Designing a nanobody against a bacterial tautomerase-domain protein

The target, a bacterial 4-oxalocrotonate tautomerase domain-containing protein: MPVFQAHLPADRFTSEQKRALGAALPQALNDALGIPAEDQFVTINTHSPDELFLDPSYGDVQRTQDAVIITVLFTAERPLADKRALVQAIAENASVALGIGENDVFIALVPVPRENFSFGHGRLQLAPDVPLA

The starting binder, a 114-residue nanobody: QVQLVESGGGLVQAEGSLRLSCLVSGDVDDIKSMGWYRQAPGKQREFVARINFKGDTIYADSVRGRFTISKDNSKKTLYLQMGSLQPEDTAVYYCRLLASEIYWGQGTQVTVSS

Numbering runs sequentially along each chain rather than following an antibody scheme. All structures and outcomes here were computed, not measured.

The site was mostly helical, spanning the target's N30 to L33 and A81 to V96, with E102 nearby. The binder's R50 formed salt bridges with the target's D31 and E92, and its R96 also paired with E92. Binder framework residues joined in: Y37 hydrogen-bonded to the target's E92 and E102, while F47 rested against E92 and V96.

Every substitution below was in the binder. Each trial modified the template, the best design so far, and was compared with it.

Trial 1. K32R/D56N/S100R touched all three CDRs. K32 had paired with the target's D82 and leaned on A85, D56 had sat near the like-charged D31, and S100 had made a backbone hydrogen bond to R84. Predicted affinity fell sharply. R32 and R100 kept the old contacts, and N56 took over a hydrogen bond to the target's N30 from the binder's K54. That small exchange did not explain the loss.

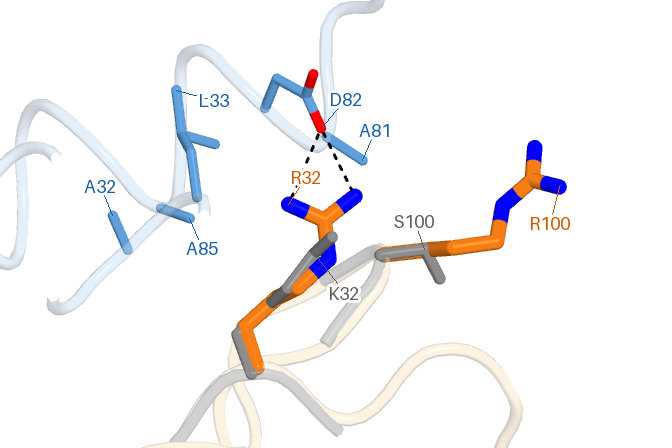
K32R and S100R near the target's A81, D82 and A85, with old side chains gray, new ones orange and target residues blue. These views use one predicted model apiece and draw its polar contacts as dashes; the text goes by what most predictions agree on, which may be fewer bonds.

Trial 2. S100R came alone, at the CDR3 serine whose backbone bonded to the target's R84. The variant was expected to fall far short of the template in binding, and could not be placed reliably on the target. A long cation beside R84 may have been awkward in this background, though no contacts could confirm it.

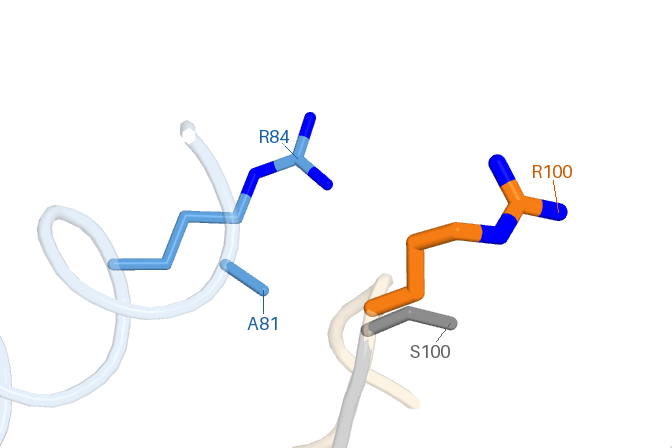
S100R with the target's A81 and R84.

Trial 3. D56N/I58L/S100R combined the changes near the target's D31 and R84 with one at I58, which had rested on the target's N93 and V96. The variant was predicted to gain affinity and became the template. L58 additionally reached E92, N56 grazed N30, and R100 kept the backbone bond. Leucine's different branching may have fitted the helix better, while asparagine removed a charge repulsion. Neither was isolated, but S100R was evidently tolerable in this company.

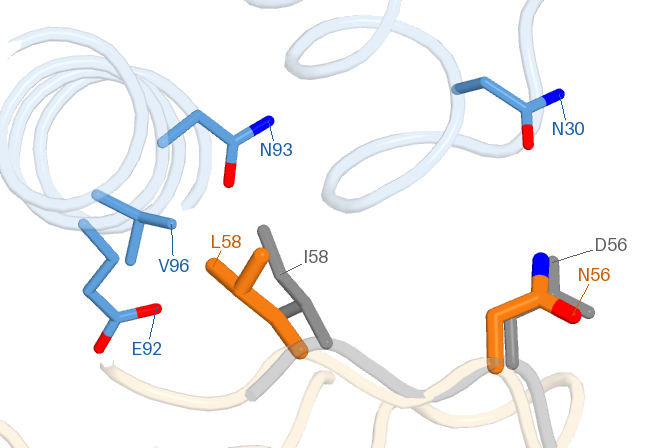
I58L and D56N with the target's N30, E92, N93 and V96.

Trial 4. N52F/K54N/E101D replaced N52, which hydrogen-bonded to the backbone of the target's D31, and two peripheral residues: K54 brushed the target's N30 and G34, and E101 brushed R84. Together they were a major setback for predicted binding, leaving no dependable pose. Phenylalanine's side chain cannot make asparagine's hydrogen bond, a plausible cause among three simultaneous changes.

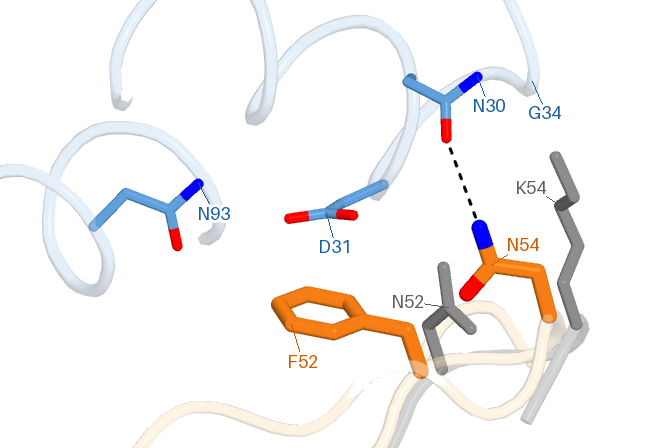
N52F and K54N with the target's N30, D31, G34 and N93.

Trial 5. N52M/L98F again replaced the asparagine bonded to the target's D31, along with the CDR3 leucine lying against A85 and Q88. Modelled affinity dropped steeply, and the binder's position was uncertain. Both hydrophobic replacements of N52 had now accompanied large losses, suggesting a need for polarity, although F98 might also have crowded the helix.

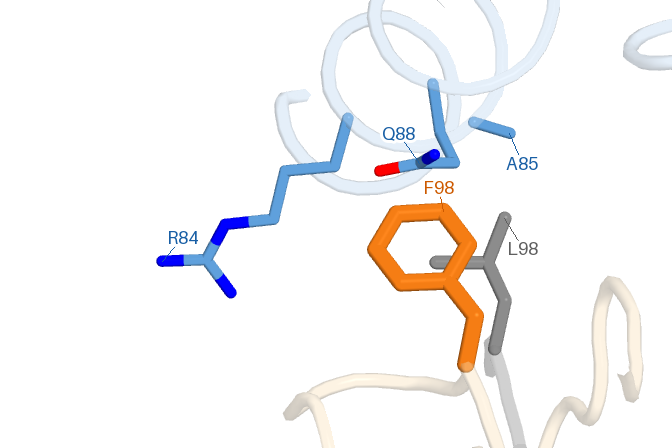
L98F with the target's R84, A85 and Q88.

Trial 6. K32R/L58G altered the lysine paired with the target's D82 and the leucine covering E92, N93 and V96. The variant was expected to bind far less well than the template, and no convincing complex emerged. Arginine preserves the charge, whereas glycine removes a whole side chain, so lost packing at 58 seemed the likelier cause.

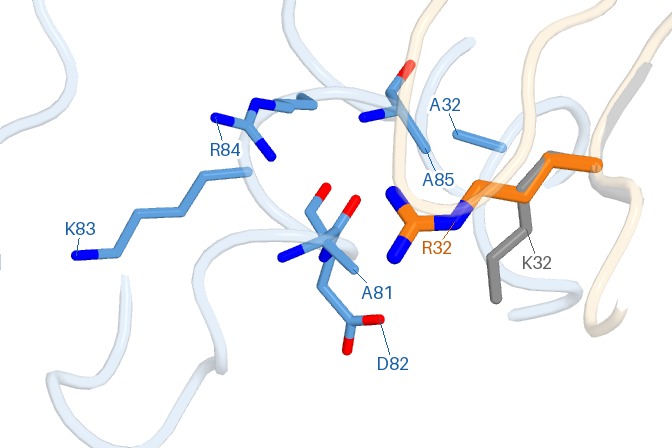
K32R near the target's A81, D82 and A85, with the variant laid onto the earlier design's pose.

Trial 7. F53Y/L58I added a hydroxyl to the ring resting on the target's L33 and restored isoleucine over E92, N93 and V96. The variant was predicted to lose much of its affinity, with no trustworthy pose. The hydroxyl may have suited its greasy neighbour poorly, or this template may have depended on leucine's shape.

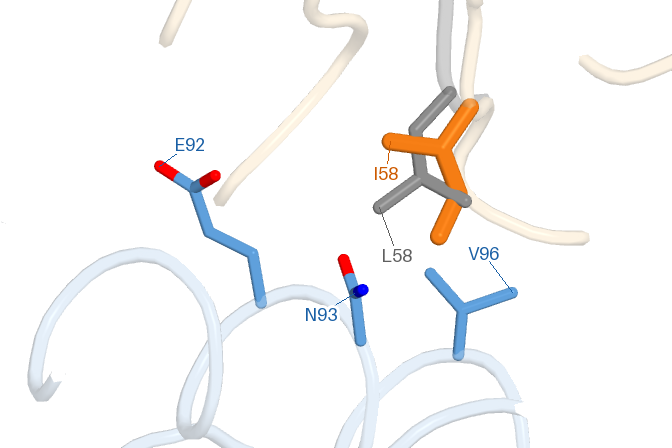
L58I with the target's E92, N93 and V96.

Trial 8. K54N shortened a CDR2 lysine that only skimmed the target's N30 and G34. It was a neutral change for predicted binding, and the template stayed. N54 still skimmed N30, while the binder's N52 gained a hydrogen bond to the target's D31 and its I102 met R84. The lysine's charge apparently mattered little at this edge.

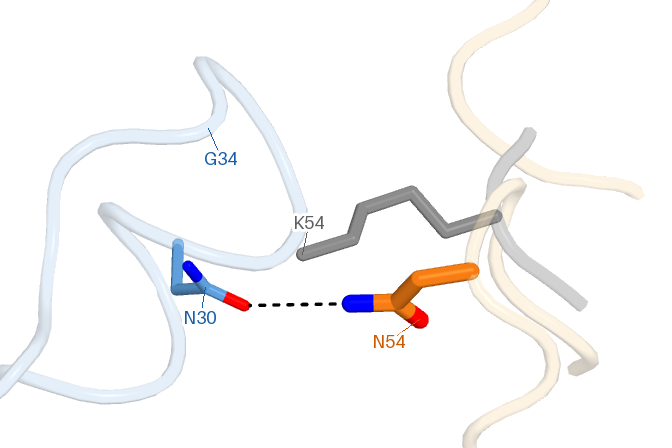
K54N with the target's N30 and G34.

Trial 9. K32R was tried by itself, replacing the lysine that paired with the target's D82 and lay against A85. Predicted affinity rose, and the variant became the template. R32 kept both contacts, and the binder's I102 settled against the target's R84. Arginine's broad guanidinium group may engage a carboxylate better, though trials 1 and 6 showed that it guaranteed nothing.

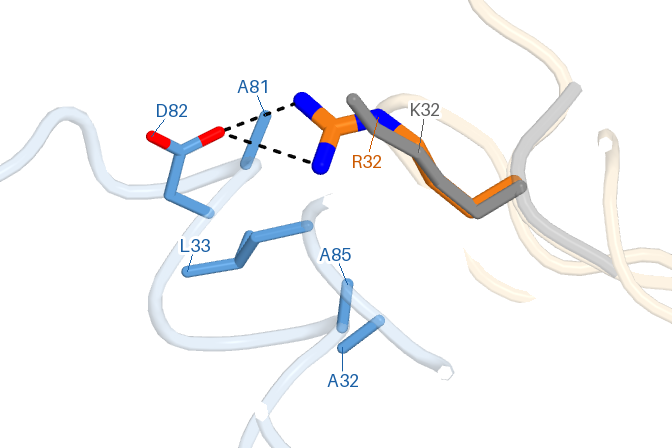
K32R with the target's A32, L33, A81, D82 and A85.

Trial 10. I102K put a charge in place of the CDR3 isoleucine resting on the target's R84 and Q88. The variant was expected to trail the template badly in binding. K102 made a backbone hydrogen bond to Q88 and salt bridges with the target's E92 and E102, but the pose shifted. The binder's R32 and S33 found new contacts at the target's A32 and D31, while framework residues Y37 and Q44 lost contacts with the target's E102 and N103. The new salt bridges seemingly came at the cost of the overall fit.

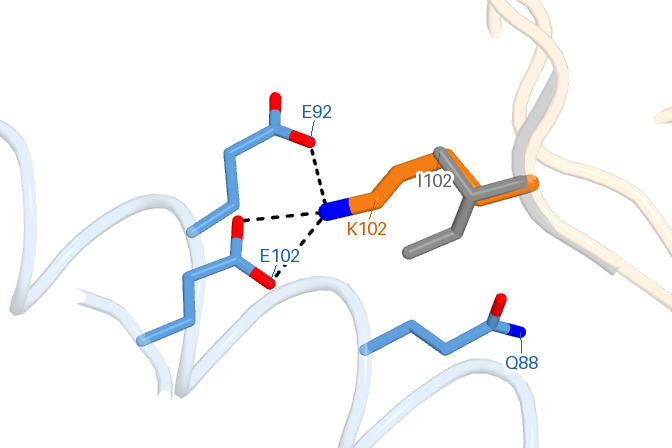
I102K with the target's Q88, E92 and E102, with the old binder laid onto the new pose.

Trial 11. R32K/R100K swapped two arginines, one engaging the target's D82 and A85, the other bonded through its backbone to R84. The variant was predicted to lose affinity. K100 kept the backbone bond, and K32 touched A85 but missed D82. Lysine had made that salt bridge in earlier designs, so it may simply hold it less dependably than arginine.

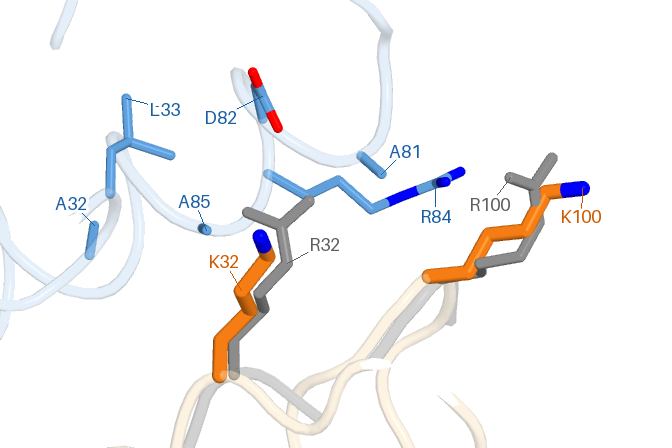
R32K and R100K near the target's D82, R84 and A85.

Trial 12. L58M/E101D changed the leucine on the target's E92, N93 and V96 and shortened the glutamate at the fringe of R84. The pair was a severe setback for modelled binding. M58 no longer reached E92, D101 still only grazed R84, and the binder's I102 lost its contact with R84. Looser packing at either spot could have been responsible.

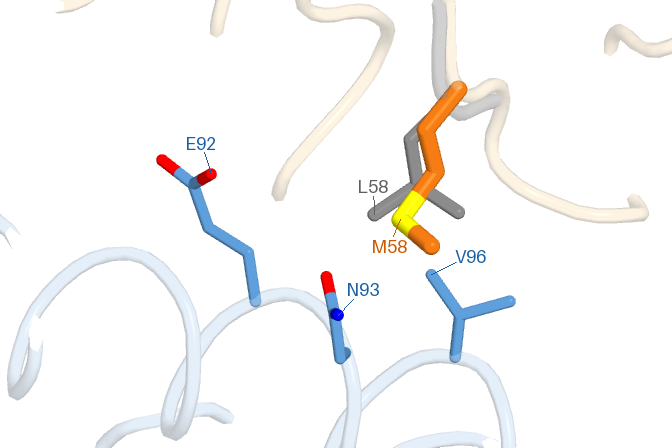
L58M with the target's E92, N93 and V96.

Trial 13. R32Y/R100G removed the arginine paired with the target's D82 and the one whose backbone met R84. Computed affinity plunged, and the binder found no reliable placement. Tyrosine cannot form the salt bridge, and glycine may have made CDR3 too flexible to hold its backbone bond.

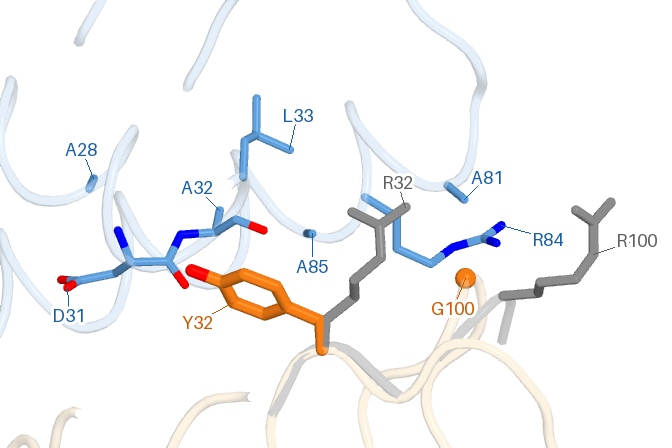
R32Y and R100G near the target's A81, R84 and A85, with the variant laid onto the earlier design's pose.

Trial 14. K54N/I102K joined two earlier substitutions, at the lysine skimming the target's N30 and G34 and the isoleucine on R84 and Q88. The variant was expected to surpass the template in binding, and replaced it. N54 grazed N30, while K102 and the binder's Y37 both hydrogen-bonded to the target's Q88. The binder's N52 traded its bond to the backbone of the target's D31 for another bond to that residue, and its R96 and Q44 released Q88 and N103. Neither substitution had helped alone, so the gain apparently lay in the combination, perhaps because K102 now settled at Q88 without pairing with the glutamates.

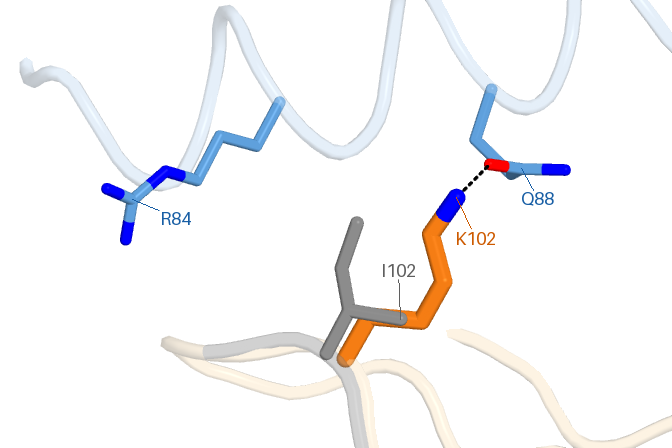
I102K with the target's R84 and Q88.

Trial 15. D30T/N54I changed two marginal residues: the binder's D30 had brushed the target's A81, and its N54 the target's N30. The variant was predicted to lose a great deal of affinity. T30 made no steady contact, I54 still brushed N30, and the binder's F53 gained contact with the target's G34. These minor differences left the size of the loss unexplained.

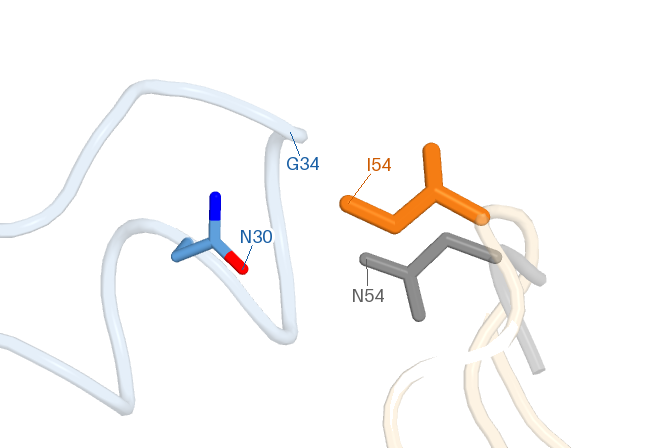
N54I with the target's N30 and G34.

Trial 16. R50S/L58F replaced the arginine that bridged the target's D31 and E92 and hydrogen-bonded to N93, along with the leucine on E92, N93 and V96. This was a heavy setback for predicted binding, and the complex could not be modelled with confidence. Serine lacks the reach and charge to link two acids, and phenylalanine may have been too bulky.

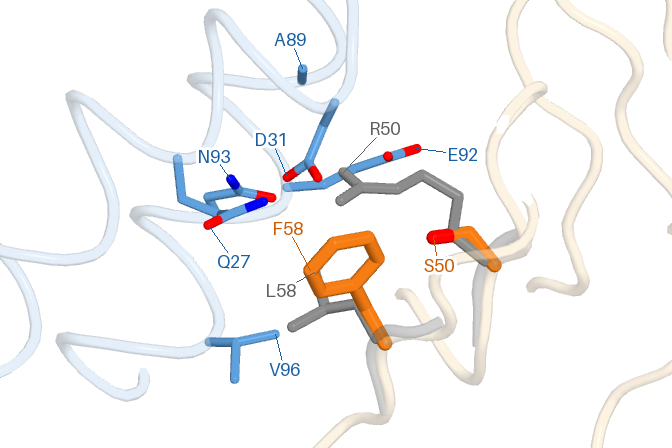
R50S and L58F near the target's D31, E92, N93 and V96, with the variant laid onto the earlier design's pose.

The best design overall came from trial 14 and carried K32R/K54N/D56N/I58L/S100R/I102K. It was predicted to bind far better than the starting nanobody, with a confidently modelled interface.

Its sequence: QVQLVESGGGLVQAEGSLRLSCLVSGDVDDIRSMGWYRQAPGKQREFVARINFNGNTLYADSVRGRFTISKDNSKKTLYLQMGSLQPEDTAVYYCRLLAREKYWGQGTQVTVSS

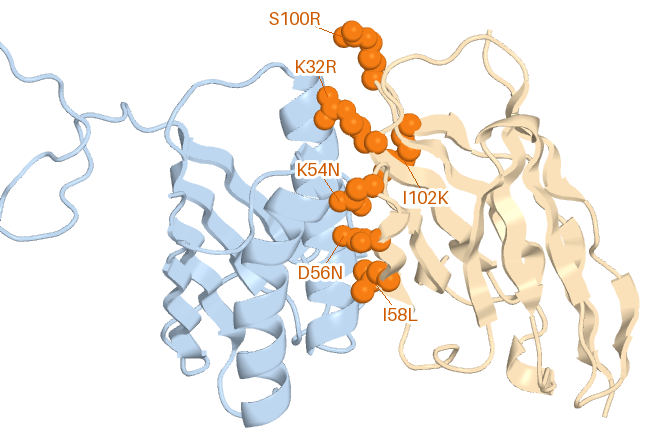
The final complex, with the target pale blue, the binder pale orange and side chains that differ from the start as orange spheres.

For this target, the predictions favor positive side chains facing its acids: binder R32 at D82, R50 between D31 and E92, and R96 at E92. They favor leucine at binder position 58, over the target's E92, N93 and V96, with F47 alongside and L98 against A85 and Q88. Polar contacts completed the final interface: binder N52 with the target's D31, Y37 with Q88, E92 and E102, and the R100 backbone and E101 side chain with R84. Several of these binder residues were never varied alone, and Y37, F47 and R96 not at all.

The predictions argue against hydrophobic residues at binder positions 52 and 54, shortening E101, removing the charge at 32 or 50, and replacing L58, although those warnings rest on combined substitutions. They also favor keeping combinations intact: R100 helped form a better design only alongside N56 and L58, and K102, bonded to the target's Q88, only alongside N54.